Mutants of a nanobody designed against a glutathione S-transferase family protein

The starting design is a nanobody modelled against a largely helical surface of its target, a glutathione S-transferase family protein from Kordiimonadaceae.

Target sequence: MSRTVYFVSGSPFAWRVMLALGLKGLDYQAKRLVFDEGDTQKPEYLALNPRGKVPTLVDGEVTVYESLAILAFLDRAYPDVPLLGETPADAALVWRRALEIDNYLASALTGAARPIFTQTFAGKEAEINENFAKVRAEIENTAGWLDGNDFMAGSAPTAVDVSLYPPLAMLRRVGPQLAGVPGIEANLPDFETDLPELAAWMKRVEALPGFDAAYPPHWREAA

Starting nanobody: QGQLVESGGGLVQPGGSLRLSCADAGSTEVLLAMGWYRQAPGKERELVARITGNGRTNYADFVKGRFTISRDNAKSTLYLQMNSLKPEDTAMYYCAKVVLKPLWDITDYWGQGTRVTVSA

Residues are numbered sequentially along each chain, not by an antibody scheme. All three binding loops reach the target. CDR1 rests against target Ile116, Gln177 and Val181, while CDR2 hydrogen-bonds to the backbone of target Ala179 and Gly180. CDR3 sets its Trp104 among hydrophobic side chains on the target's helices.

All structures and outcomes here are computed predictions, assessed at the interface, rather than measurements. Each mutant is made from, and compared with, the best design so far, called the template.

1. Problem: Ile106 in CDR3 lies against target Arg173, Val174 and Gln177. Would Ile106Leu disrupt predicted binding? Solution: Yes, predicted binding weakens, and the template stays. Leucine meets the same residues, but binder Asn54 loses its packing against target Gly180. Since the two side chains are isomers, shape probably matters along this helix.

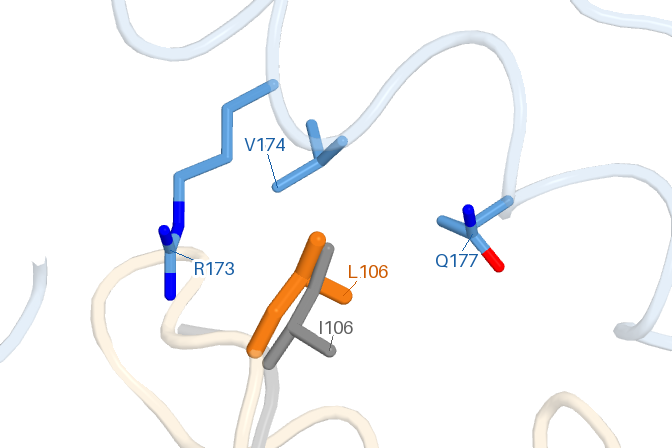
Ile106Leu beside target Arg173, Val174 and Gln177, with the old side chain gray, the new one orange and target residues blue. These views use one predicted model apiece and draw its polar contacts as dashes; the text counts only contacts that most of the models share.

2. Problem: Pro102 in CDR3 rests on target Phe117. Which direction does predicted binding move with Pro102Tyr? Solution: Sharply downward, so proline stays. The mutant cannot be placed reliably on the target. Proline restricts the backbone, and its removal may cost the loop its binding shape.

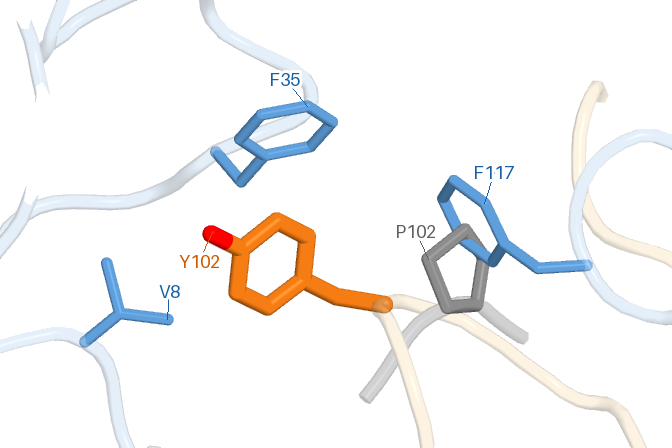
Pro102Tyr with target Val8, Phe35 and Phe117.

3. Problem: Asn58 in CDR2 has no consistent contact with the target. Would Asn58Ser be expected to bind better or worse than the template? Solution: Neither; the prediction is about the same, and the template is unchanged. Serine finds no steady partner either, which probably explains the indifference.

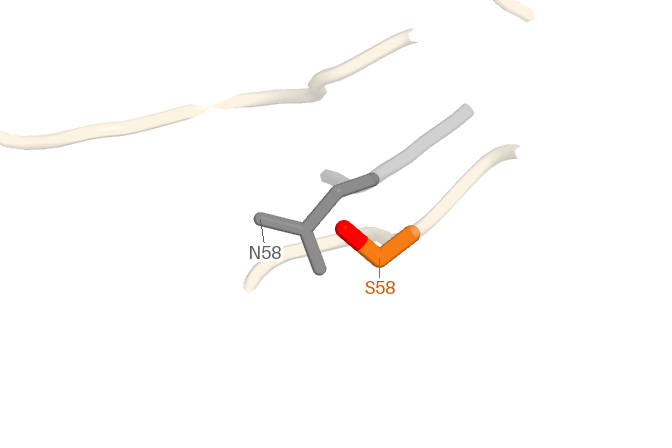
Asn58Ser, with no target residue near enough to draw.

4. Problem: Asp105 in CDR3 sits against target His218 and hydrogen-bonds to it. Would Asp105Ser disrupt modelled binding? Solution: Yes, modelled binding suffers, so aspartate remains. Serine only grazes His218. Elsewhere, binder Leu100 gains target Val174, while binder Leu103 loses target Ser11. The shorter, neutral side chain seems unable to sustain aspartate's polar contact.

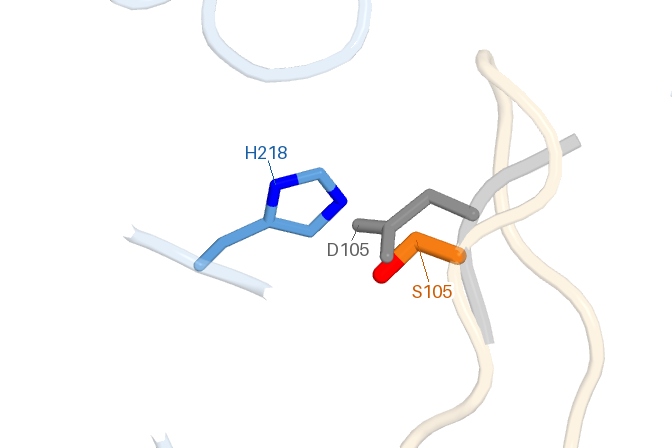
Asp105Ser with target His218.

5. Problem: Pro102Glu replaces the CDR3 proline touching target Phe117 with a flexible, acidic residue. Which way does predicted binding move? Solution: Far downward, and the mutation is dropped. No dependable bound arrangement emerges. As with tyrosine, losing proline's rigidity is a plausible cause, and a charge may also be ill suited to this nonpolar contact.

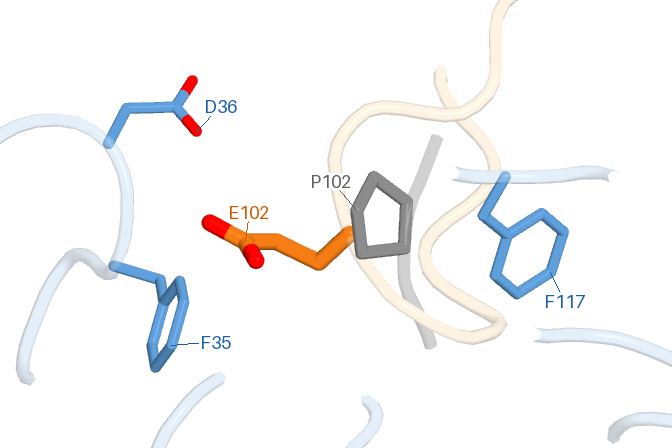
Pro102Glu with target Phe35, Asp36 and Phe117.

6. Problem: Lys101 in CDR3 forms a salt bridge with target Asp36. Is Lys101Asn predicted to bind better or worse than the template? Solution: Far worse in the prediction, so lysine stays. The mutant's placement is uncertain. Neutral asparagine cannot form the salt bridge, but an altered loop conformation could equally account for the result.

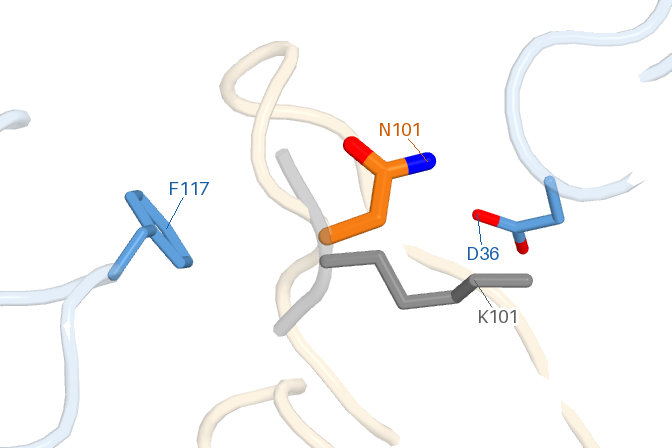
Lys101Asn with target Asp36 and Phe117.

7. Problem: Leu31 in CDR1 makes no persistent target contact. Would Leu31Phe disrupt computed binding? Solution: Yes, computed binding declines, and leucine is kept. The mutant has no reliable position on the target, and the contacts do not explain the decline.

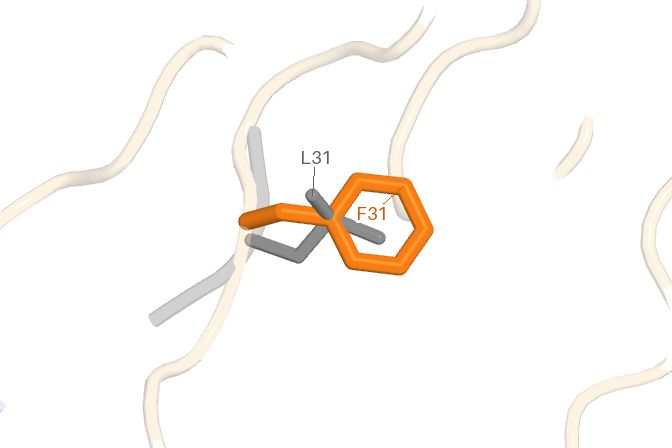
Leu31Phe laid onto the template's pose, with no target residue close enough to draw.

8. Problem: Ile106Tyr puts an aromatic ring where CDR3's isoleucine meets target Arg173, Val174 and Gln177. Which direction does predicted binding move? Solution: Upward, and this mutant becomes the template. Tyrosine keeps the same partners. Binder Asp105 gains a salt bridge to target Arg173, and binder Val30 and Leu100 reach target Phe121 and Leu178, respectively. Meanwhile, binder Lys101 loses its bridge to target Asp36, and binder Trp104 loses target Phe117 and Val174. The broad ring may cover the helix better than isoleucine or leucine, reseating the loop.

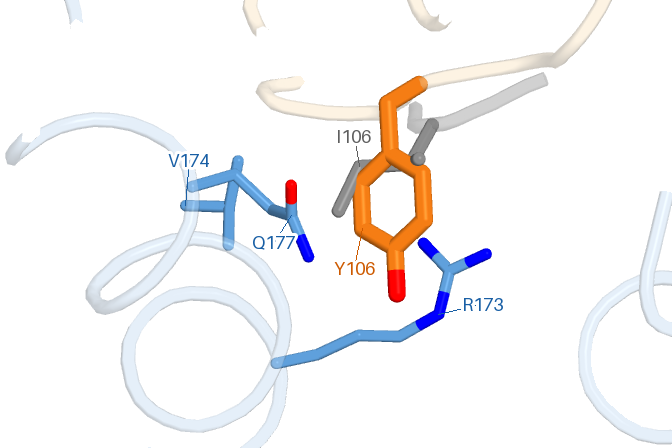
Ile106Tyr with target Arg173, Val174 and Gln177.

9. Problem: Val98 in CDR3 only brushes target Gln177. Would Val98Arg be expected to bind better or worse than the template? Solution: Better, by prediction, so it is carried forward with Tyr106. Arginine hydrogen-bonds to Gln177, and binder Trp104 regains target Phe117. The gain probably comes from a long side chain whose polar tip can engage glutamine, as valine cannot.

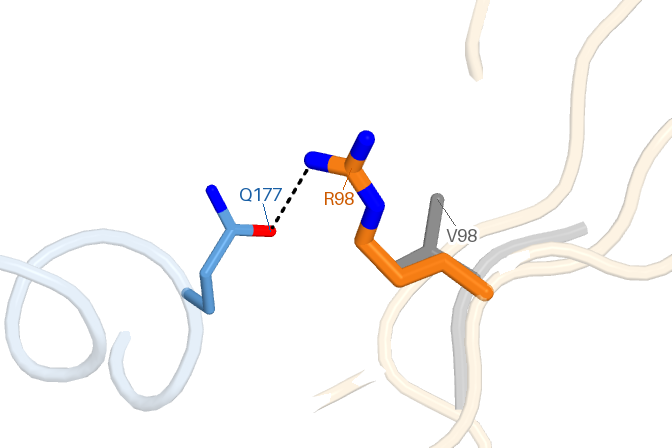
Val98Arg with target Gln177.

10. Problem: Leu32 in CDR1 leans on target Gln177. Would Leu32Ile disrupt predicted binding? Solution: No, it enhances predicted binding and joins the template. Isoleucine still touches Gln177, while binder Leu103 gains target Phe35 and binder Trp104 recovers target Val174. Branching nearer the backbone may help indirectly, by adjusting how CDR3 sits.

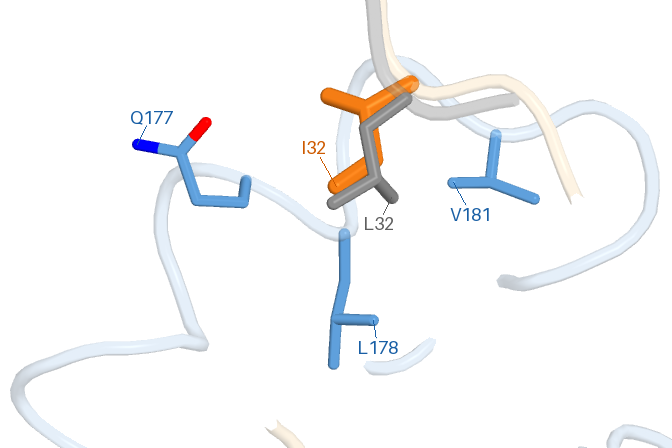
Leu32Ile with target Gln177, Leu178 and Val181.

11. Problem: Leu100 in CDR3 nestles against target Phe117 and Leu178. Which direction does modelled binding move with Leu100Ile? Solution: Downward, so leucine stays. Isoleucine keeps Phe117 but loses Leu178. Binder Pro102, Leu103 and Trp104 also part from target Phe117, Ser11 and Ala112, respectively. Here the earlier branch seems to fit poorly and displace the neighboring loop residues.

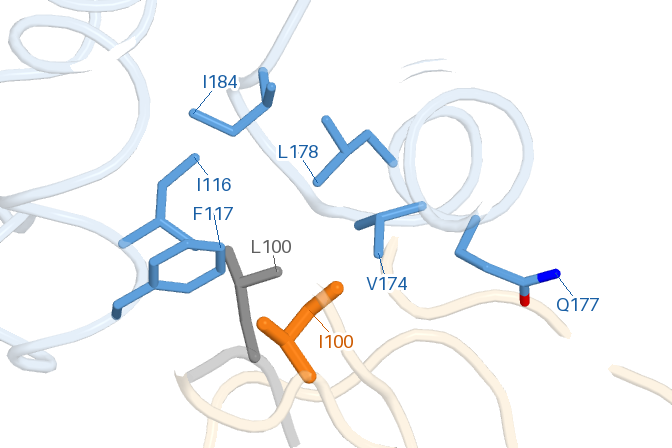
Leu100Ile with target Ile116, Phe117, Val174, Gln177, Leu178 and Ile184.

12. Problem: Asp105 in CDR3 now pairs with target Arg173 as well as His218. Is Asp105Glu predicted to bind better or worse than the template? Solution: Worse in the model, and aspartate is retained. Glutamate keeps the salt bridge and the His218 contacts, and adds a hydrogen bond to target Trp219, so the contacts do not explain the outcome. Its extra methylene may bring strain or flexibility.

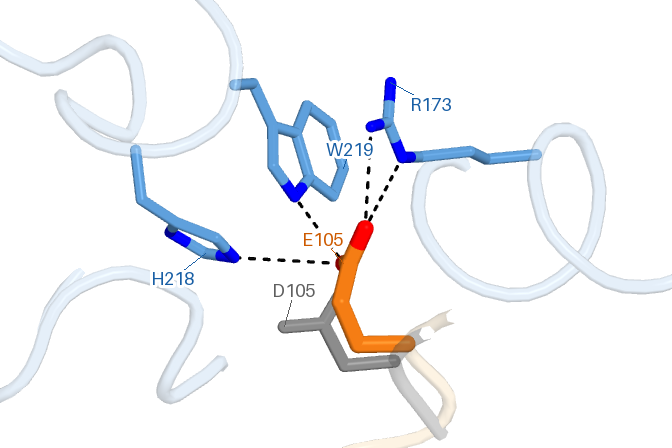
Asp105Glu with target Arg173, His218 and Trp219.

13. Problem: Trp104 in CDR3 is surrounded by target Leu109, Ala112, Ala113, Ile116, Phe117, Phe132, Met170, Val174 and Leu178. Would Trp104Phe disrupt computed binding? Solution: Yes, computed binding weakens, so tryptophan stays. Phenylalanine no longer reaches Ile116, Phe117 or Leu178. Binder Val30 also loses target Phe121, and binder Leu103 loses target Phe35. The smaller ring probably underfills this hydrophobic pocket.

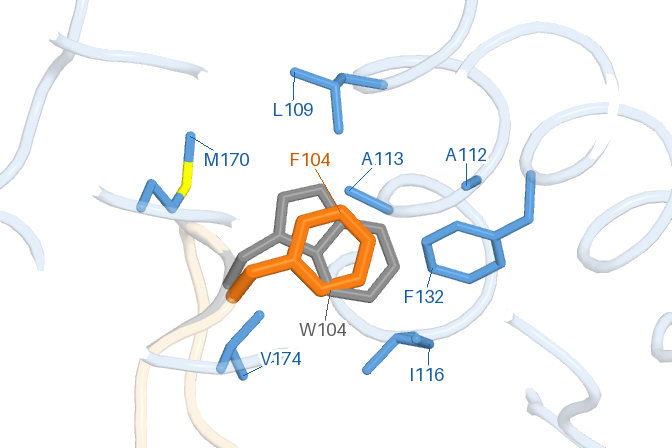
Trp104Phe with target Leu109, Ala112, Ala113, Ile116, Phe132, Met170 and Val174.

14. Problem: Pro102Val exchanges the CDR3 proline on target Phe117 for a nonpolar residue of similar size. Which way does predicted binding move? Solution: Steeply downward, leaving the template unchanged. Valine touches target Phe35 and Phe117, and binder Leu100 gains target Ile116, but binder Leu103 loses Phe35 and binder Trp104 loses Phe117. Aromatic, acidic and small nonpolar replacements all fare badly, suggesting that proline's backbone constraint is what counts.

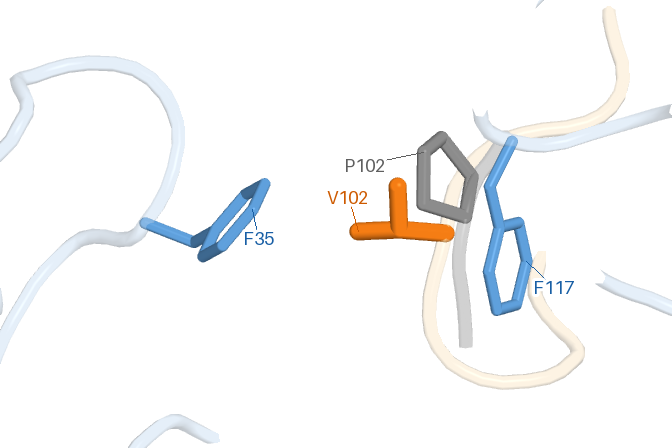
Pro102Val with target Phe35 and Phe117.

15. Problem: Asp105Asn neutralizes the CDR3 residue that forms a salt bridge with target Arg173 and a hydrogen bond with His218. Would it be expected to bind better or worse than the template? Solution: Worse, as modelled, so it is not kept. Asparagine hydrogen-bonds to Arg173 and the His218 backbone and touches target Trp219, but the salt bridge is gone. Binder Leu103 trades target Ser11 for Val8 and His218, while binder Pro102 and Trp104 lose target Phe117 and Ala112, respectively. Together with serine and glutamate, this suggests that both charge and length matter.

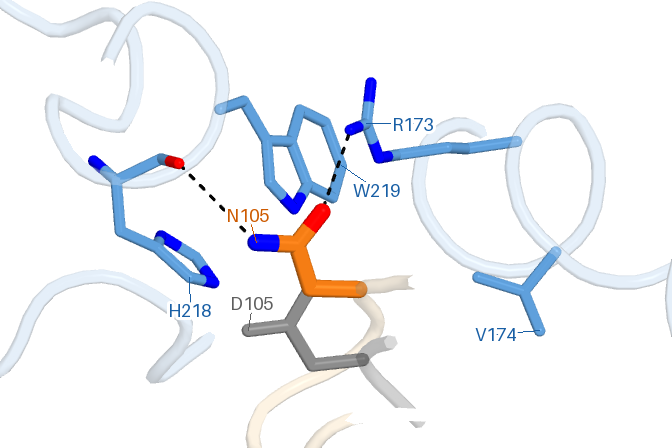
Asp105Asn with target Arg173, Val174, His218 and Trp219.

The best design overall carries Leu32Ile, Val98Arg and Ile106Tyr. It is predicted to bind far better than the starting nanobody, with a confidently modelled interface.

Final sequence: QGQLVESGGGLVQPGGSLRLSCADAGSTEVLIAMGWYRQAPGKERELVARITGNGRTNYADFVKGRFTISRDNAKSTLYLQMNSLKPEDTAMYYCAKRVLKPLWDYTDYWGQGTRVTVSA

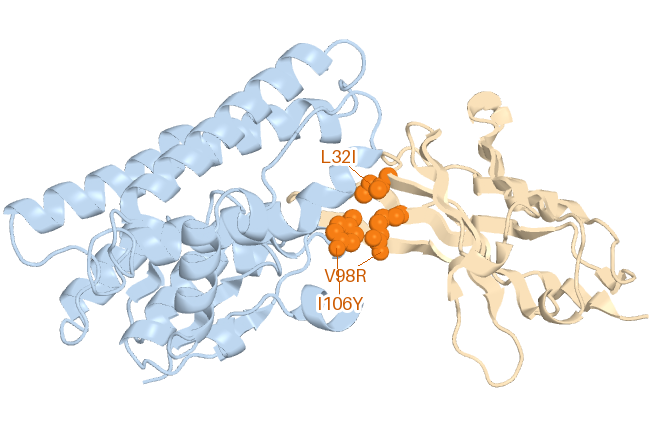
The whole final complex, with the target pale blue, the binder pale orange and side chains that differ from the start as orange spheres.

The predictions favor a binder whose CDR3 carries the interface. Trp104 fills the hydrophobic pocket, Leu100 spans target Phe117 and Leu178, and Pro102 probably holds the loop in shape. Beside them, the short, negative Asp105 suits target Arg173 and His218. Along the target helix bearing Gln177, the preferred binder residues are an aromatic tyrosine at 106, a long hydrogen-bond donor, arginine, at 98, and isoleucine at 32. In CDR2, Gly53 and Asn54 supply hydrogen bonds to the target backbone, though no mutant tests them.

On the binder, the predictions argue against replacing Pro102, shrinking Trp104, changing the length or charge of Asp105, or putting phenylalanine at 31. They also favor lysine over asparagine at 101, although its salt bridge is absent from the final model. Even leucine and isoleucine should not be treated as interchangeable: the models prefer leucine at 100 and isoleucine at 32.